# A helical minibinder against the copper A domain of cytochrome oxidase

The target is a bacterial protein containing the copper A binding domain of cytochrome oxidase subunit II. Its binding site pairs a cluster of aromatic side chains with a polar stretch of strand surface.

Target sequence: MKYKILLLCFFILSGCAAVQKDKFLKGMPPDAPVQNIHMTAKRYEYTPDVVLVKQGTHVILEIESLDITHGFKIGQYGINVTIPEKEKVTVEFYAREPGTYPFKCSHFCGFGHFGMNGKLIVE

Starting binder, 94 residues: DEEKERQLDEVYDLMRRLMNRIKRLLRRLKRSKSRRERRRLRRQIRRLIRLMLRANRFKERIHASEDGSEAAHAAAQAEIAELQAEAERLLAEQ

Backbone model:
């Protein structure tokens, strides 16, 4: 009797805690080299708009808005963040797979919004 | 929430098509000497801008929503279909 109740509680409690902040770091070795990158966003460009990183790097990307609110989305990494007006946001991820990953502004910022994009190159 | 992100991308693409048309019509407006044509182009541009802003308000509402249920996704998809239908009507005009 008591053990059946404990097993049911165990199943309920083992409903796994996925830490959302850690999803971008999944499978990263603890000694992965770190690459710190600073980027600015303004109407209508990222600087830099091409980000080159090495495969297997723990990327720490700081994005600063120089004017109004912007967005930053890398769809293949599941990253979609808002950078509030004149503020900074930090995004961390593990650059696991080589390739070219487009990123774009995902918060409407005016006439040039749809040309505000760039790419992450992992090699 | 993968479905939410897919729906946000769908609205983004709709808004991009509307903006591309607005830019093309603005170029025609700059070159036009006809009072009648200029008036027609301004009306078309205004309607496209209104629809784009409506789509953006919807996109922001979806982005901020924490409701990931199938009912929420279905309601969002129905509104996207309405936005796309109106866009199709406006984009078919000359």
């Amino acid at each position: 009797m008591k053990y059946k109740i404990l097993l049911l509680c165990f199943f309920i409690l083992s409903g796994c805690a996925a830490v959302q902040k850690d999803k971008f770091l999944k499978g990263m070795p603890p000694d992965a080299p770190v690459q710190n990158i600073h980027m600015t966003a303004k109407r209508y460009e990222y600087t830099p708009d091409v980000v080159l990183v090495k495969q297997g790097t723990h990327v720490i990307l700081e994005i600063e808005s120089l004017d109004i609110t912007h967005g930053f989305k890398i769809g293949q990494y599941g990253i979609n963040v808002t950078i509030p007006e004149k503020e900074k946001v930090t995004v961390e991820f593990y650059a696991r797979e080589p390739g070219t990953y487009p990123f774009k502004c995902s918060h409407f910022c005016g006439f040039g919004h749809f040309g505000m994009n760039g790419k992450l190159i992992v090699e | 929430d993968e479905e939410k992100e897919r729906q946000l991308d769908e609205v983004y693409d709709l808004m991009r098509r509307l903006m591309n048309r607005i830019k093309r019509l603005l170029r025609r407006l700059k070159r036009s000497k006809s009072r009648r044509e200029r008036r027609r182009l301004r009306r078309q541009i205004r309607r496209l801008i209104r629809l784009m802003l409506r789509a953006n308000r919807f996109k922001e509402r979806i982005h901020a929503s924490e409701d990931g249920s199938e009912a929420a996704h279905a309601a969002a998809q129905a509104e996207i279909a309405e936005l796309q239908a109106e866009a199709e009507r406006l984009l078919a005009e000359q």

On the target, Phe108 and Phe111 lie in a loop with Ser106 and His107, while His113 and Phe114 are helical. The strands supply Lys73, Asn80 and Lys104. The binder meets this surface with helices 1 and 2.

Every structure and every effect on binding described here is computed, with nothing measured. All edits are in the binder, and each mutant is compared with the reference, the best design so far. Edits carry forward only when their mutant becomes the reference.

## Helix 1 along the lysines and phenylalanines

The first mutant combines E5S and D9E in helix 1. In the starting binder, Glu5 forms a salt bridge with target Lys73 and a hydrogen bond with Asn80, while Asp9 pairs with target Lys73 and Lys104. The calculation strongly disfavors the mutant and finds no reliable binding pose. Removing one carboxylate and pushing the other outward probably upsets the charge pairing.

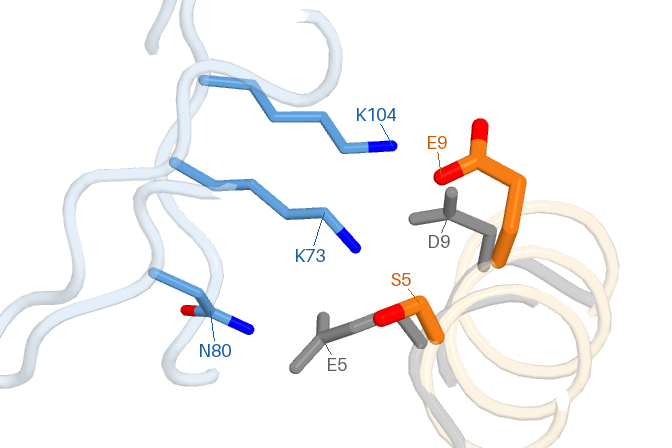
E5S and D9E overlaid on the reference pose near target Lys73, Asn80 and Lys104, with old side chains gray, new ones orange and target residues blue. Throughout, dashed lines are the polar contacts of just the one model drawn; the text counts only contacts that most of the models share.

Next come Y12F in helix 1 and M52R in helix 2. Binder Tyr12 rests against target Lys104 and Phe114, and binder Met52 against target Phe108. This pair is heavily disfavored, and the binder's placement becomes uncertain. The lost hydroxyl or the new charge beside a hydrophobic ring could be responsible.

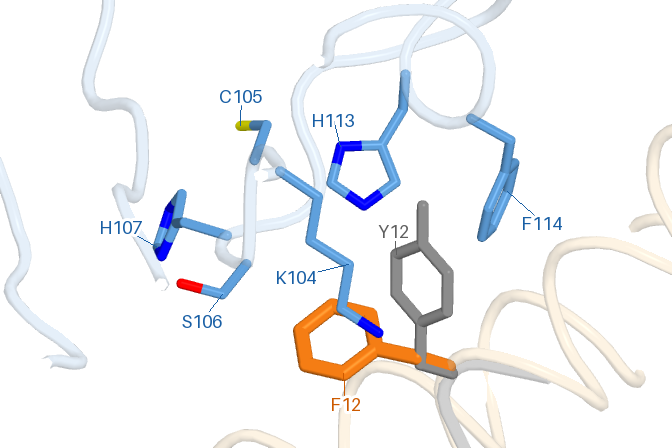
Y12F superimposed on the reference pose, with target Lys104, His113 and Phe114 among its neighbors.

E5D shortens the acid that reaches target Lys73 and Asn80, while Y12K replaces the ring lying on target Lys104 and Phe114. The mutant is disfavored by a wide margin. No dependable pose emerges, but a strained salt bridge and repulsion from target Lys104 are both plausible causes.

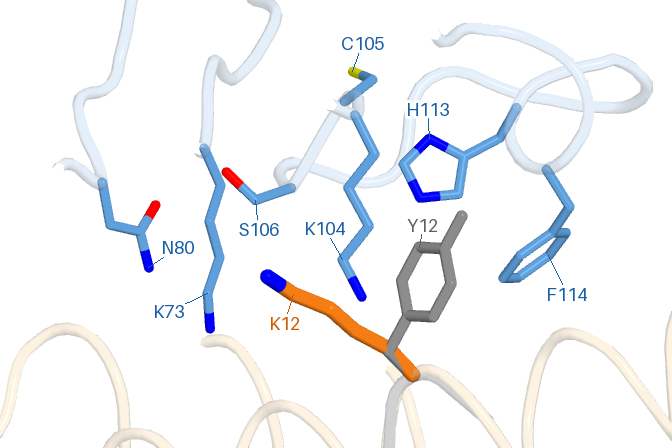
Y12K placed on the reference pose, with target residues including Lys73, Lys104 and Phe114.

Y12E puts an acid in place of that same ring, and N56L changes a helix 2 amide that touches target Phe108. The calculation favors this mutant, which becomes the reference. Binder Glu12 hydrogen bonds to target His113 and still touches Phe114, and binder Leu56 sits against target Phe108. Elsewhere, the binder loses the Asp9 bridge to target Lys104 and the Met52 contact with target Phe108. Leucine should suit a phenyl ring better than asparagine does, although the new hydrogen bond may also contribute.

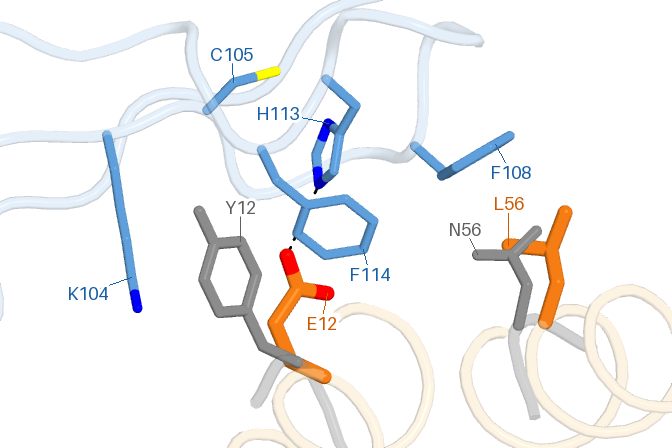
Y12E and N56L beside target Lys104, Phe108, His113 and Phe114.

D9Y and R16Y introduce two tyrosines on helix 1. Binder Asp9 now pairs only with target Lys73, and binder Arg16 leans on target Phe114, close to the like charge of Lys104. The result is strongly disfavored, with no trustworthy pose. Any relief of repulsion seems outweighed by the lost salt bridge or the added bulk.

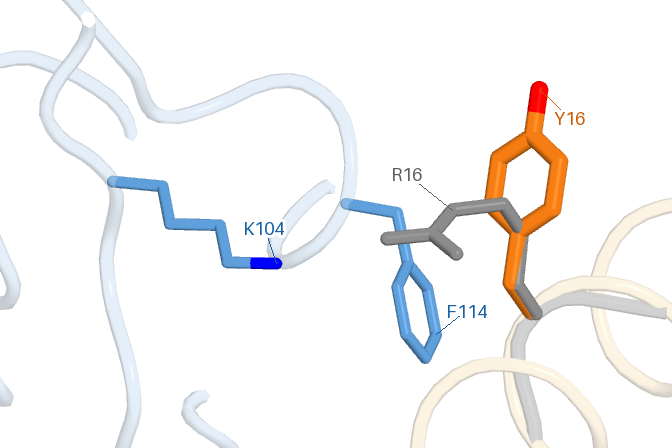
R16Y overlaid on the reference pose near target Lys104 and Phe114.

M15F replaces a methionine touching target Phe108 and Phe114, and R16M replaces the adjacent arginine on target Phe114. The calculation sharply disfavors the pair and cannot settle on a bound arrangement. A rigid ring may not fit where a flexible methionine does, though the arginine's loss could matter too.

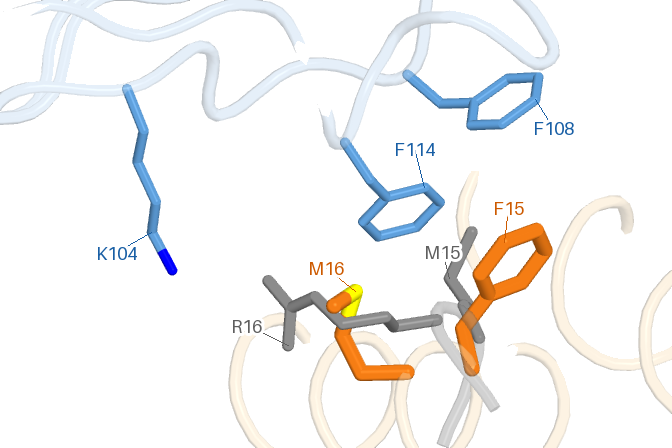
M15F and R16M with target Lys104, Phe108 and Phe114.

E12Y restores tyrosine where glutamate contacts target His113 and Phe114, and L56F enlarges the leucine on target Phe108. This combination is greatly disfavored, leaving the pose unresolved. Since the starting binder accommodates Tyr12, suspicion falls on its new Phe56 or on the two rings together.

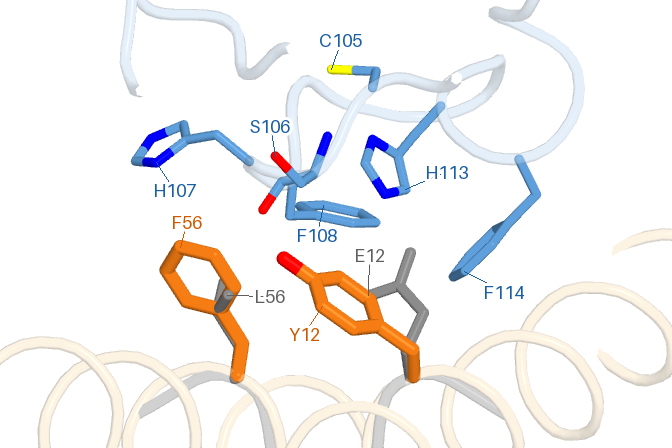
E12Y and L56F set on the reference pose near target His107, Phe108, His113 and Phe114.

## The rim of the interface and the Phe111 loop

L8E changes a helix 1 leucine that has no consistent contact with the target. The edit is favored, and the reference now carries L8E, Y12E and N56L. Binder Glu8 also lacks a stable partner, so direct contacts do not explain the gain. Extra negative charge may complement the target's lysines at a distance.

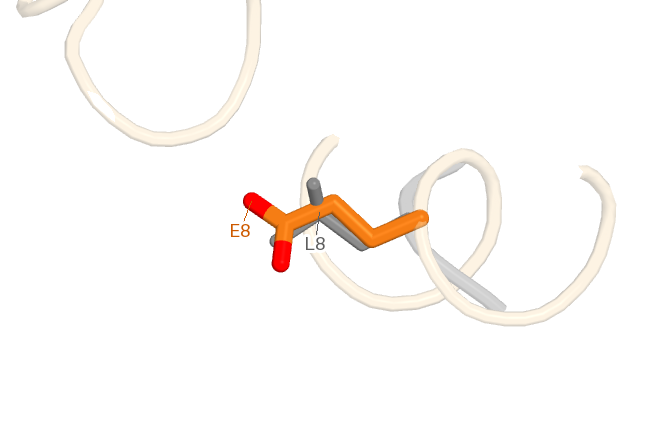
L8E, with no target residue near enough to be drawn.

M15K puts a charge at the methionine that contacts target Phe108 and Phe114. With it, K23M replaces a helix 1 lysine that lies along target Phe111 and hydrogen bonds to its backbone. The mutant is strongly disfavored and cannot be placed reliably. Burying a charge among phenyl rings is likely to be costly, as is giving up the hydrogen bond.

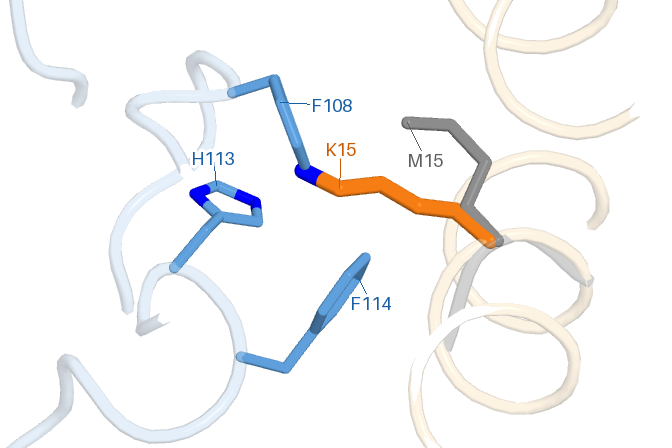
M15K superimposed on the reference pose beside target Phe108, His113 and Phe114.

Another mutant pairs K23M, at that lysine on target Phe111, with Q44R, at a helix 2 position lacking any lasting target contact. The calculation disfavors it. Binder Met23 still touches target Phe111 but cannot donate the hydrogen bond to its backbone. That loss is the likelier cause, although an effect of Q44R cannot be excluded.

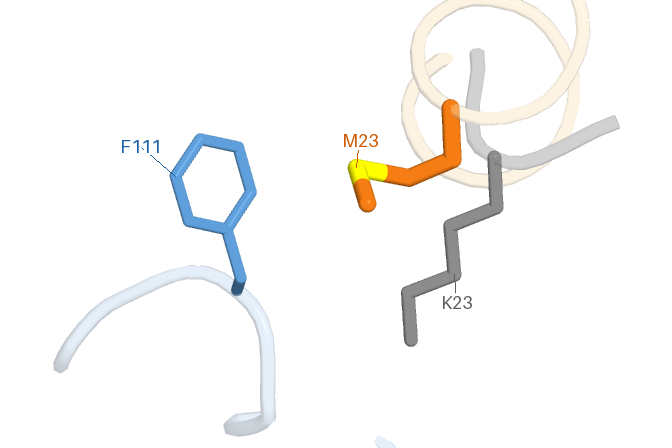
K23M next to target Phe111.

## Side chains facing Phe114, Lys73 and Phe108

E12D removes one methylene from the glutamate that bonds to target His113 and rests on Phe114. This single edit is disfavored. Binder Asp12 loses the hydrogen bond and only grazes target Lys104 and Phe114. Because the charge is unchanged, reach appears to matter at this position.

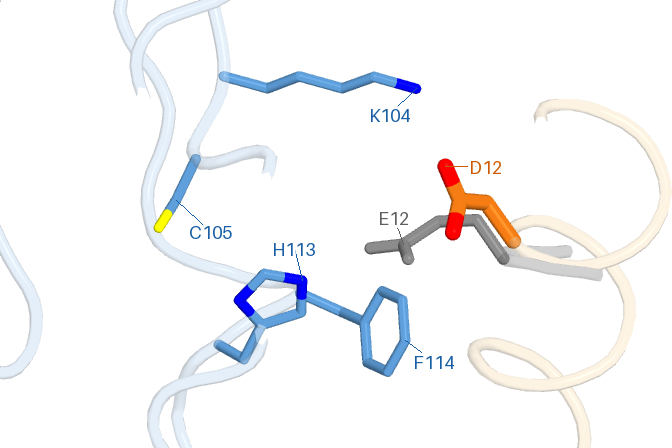
E12D with target Lys104, His113 and Phe114.

E5D shortens the partner of target Lys73, and E12G removes the side chain contacting target His113 and Phe114. Together they are heavily disfavored. Binder Asp5 scarcely reaches target Lys73 or Asn80, and binder Gly12 hardly meets target Phe114. The binder's Asp9 regains its bridge to target Lys104, which apparently cannot make up for two weakened anchors. Glycine may also destabilize the helix.

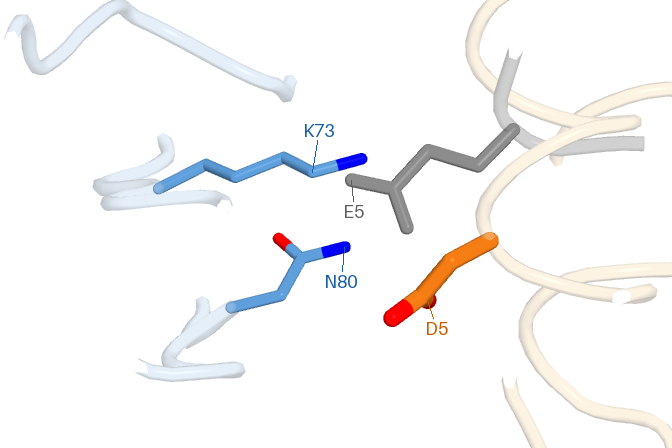
E5D near target Lys73 and Asn80.

L56F now appears alone, replacing the leucine against target Phe108. The calculation disfavors it. Yet binder Phe56 touches both target His107 and Phe108, and binder Met52 returns to target Phe108. The added contacts do not account for the outcome; perhaps the rigid ring fits awkwardly against the loop.

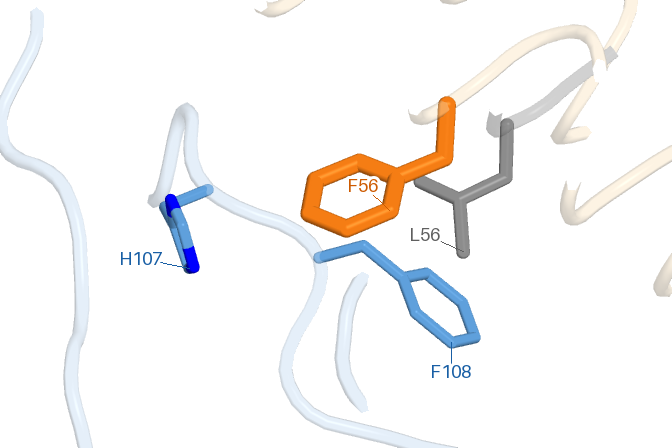
L56F beside target His107 and Phe108.

E12Y and L56M exchange the glutamate on target His113 and Phe114 and the leucine on target Phe108. This mutant is favored and takes over as the reference, retaining L8E. Binder Tyr12 lies against target Lys104 and Phe114, and binder Met56 against target Phe108. Target Asn80 gains a hydrogen bond with binder Glu8 and a contact with binder His63, while binder Arg16 is no longer close to target Lys104. The same E12Y edit is greatly disfavored alongside L56F, which suggests that flexible methionine lets the helices settle better. That earlier mutant lacks L8E, however, so the comparison is imperfect.

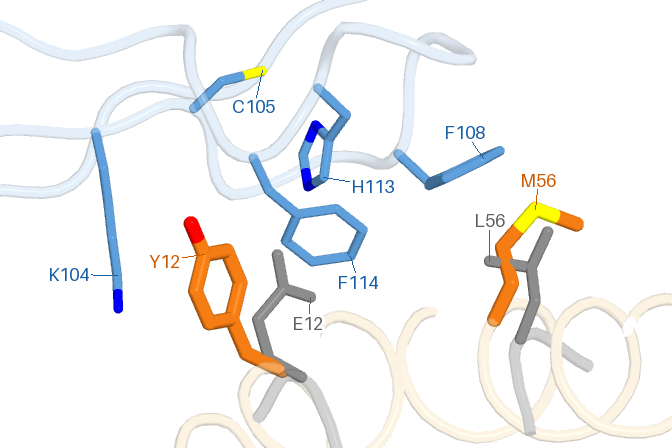
E12Y and L56M among target Lys104, Phe108, His113 and Phe114.

## Around Asn80 and the aromatic cluster

K23M and H63Q alter the lysine bonded to the backbone of target Phe111 and the helix 2 histidine resting on target Asn80. The calculation strongly disfavors the pair. Binder Met23 keeps only the packing against target Phe111, and binder Gln63 merely brushes target Asn80 and Ser106. Loosening two separate parts of the interface at once may explain the size of the drop.

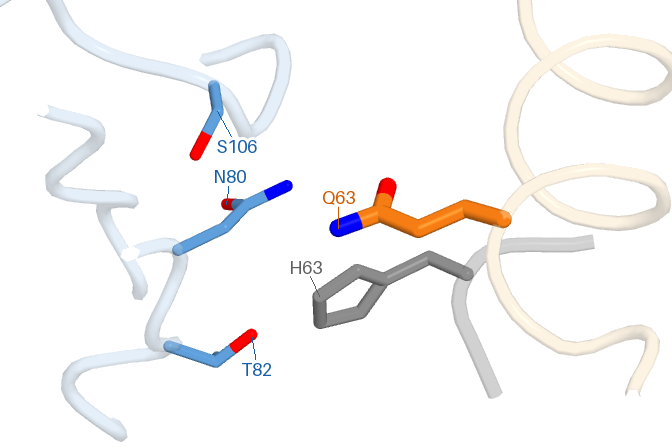
H63Q near target Asn80, Thr82 and Ser106.

E8G and D9Y replace neighboring acids, one hydrogen bonded to target Asn80 and the other paired with target Lys73. The mutant is disfavored by a large margin and yields no credible pose. The polar patch probably needs these partners, and a glycine within helix 1 may add to the cost.

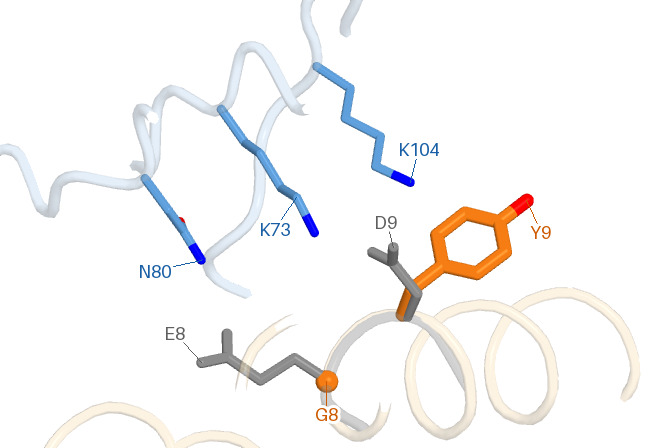
E8G and D9Y overlaid on the reference pose near target Lys73, Asn80 and Lys104.

M15T substitutes a short, branched side chain for the methionine touching target Phe108 and Phe114. On its own, this edit is strongly disfavored. Binder Thr15 loses target Phe108 and makes only glancing contact with Phe114, although binder Glu60 gains a hydrogen bond to target His107. A long nonpolar chain spanning both rings therefore seems central to the interface.

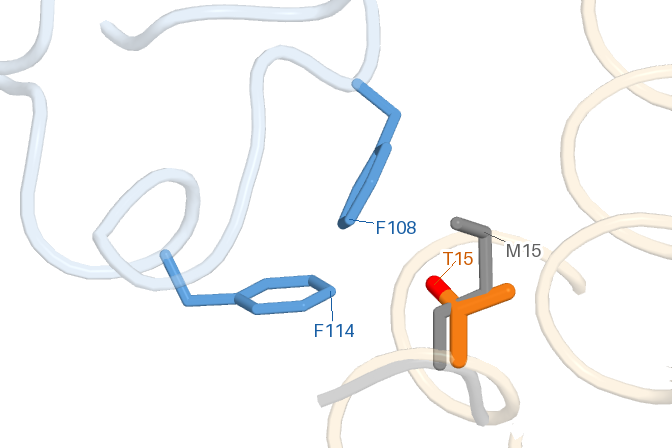
M15T with target Phe108 and Phe114.

K23D reverses the charge of the lysine on target Phe111, and H63N replaces the histidine against target Asn80. The calculation heavily disfavors this mutant. Binder Asn63 forms a hydrogen bond with target Asn80, but binder Asp23 has no persistent target contact. Aspartate offers neither lysine's long aliphatic stem nor its hydrogen bond donor, making K23D the more probable cause, though the edits are not tested separately.

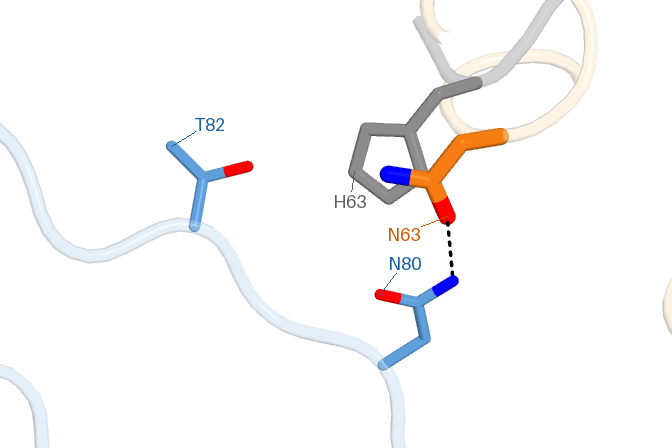
H63N beside target Asn80 and Thr82.

## The whole interface

The best design overall is the reference produced by the E12Y and L56M mutant.

Its sequence: DEEKERQEDEVYDLMRRLMNRIKRLLRRLKRSKSRRERRRLRRQIRRLIRLMLRAMRFKERIHASEDGSEAAHAAAQAEIAELQAEAERLLAEQ

With tyrosine restored at binder position 12, it differs from the start only by L8E and N56M. The calculation strongly favors it over the starting binder and predicts its interface with confidence.

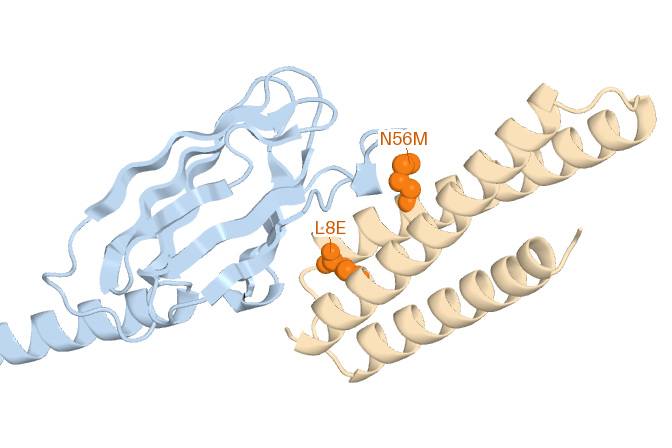
The whole final complex, with the target pale blue, the binder pale orange and the side chains that differ from the start as orange spheres.

Against the target's aromatic cluster of Phe108, Phe111 and Phe114, the predictions favor long, adaptable nonpolar side chains. Binder Met15 has the clearest support, and position 56 does better with methionine or leucine than with phenylalanine. Binder Arg16, Met19 and Leu26 complete this packing, though none is varied alone. Binder position 12 appears to need enough length to reach target Phe114, as tyrosine and glutamate have. At binder position 23, lysine is preferred, probably because it both covers target Phe111 and bonds to its backbone.

At the polar patch, the predictions favor binder Glu5 and Asp9 facing target Lys73, with binder Glu8 and His63 at target Asn80. The binder's Lys59 and Glu60 meet target Ser106 and His107, but their importance is untested. The calculation weighs against shortening or removing the contacting acids, placing a charged or short polar residue at binder position 15, and crowding target Phe108 with further rings. An added contact is not enough to improve predicted binding, especially when an existing anchor is lost along the way.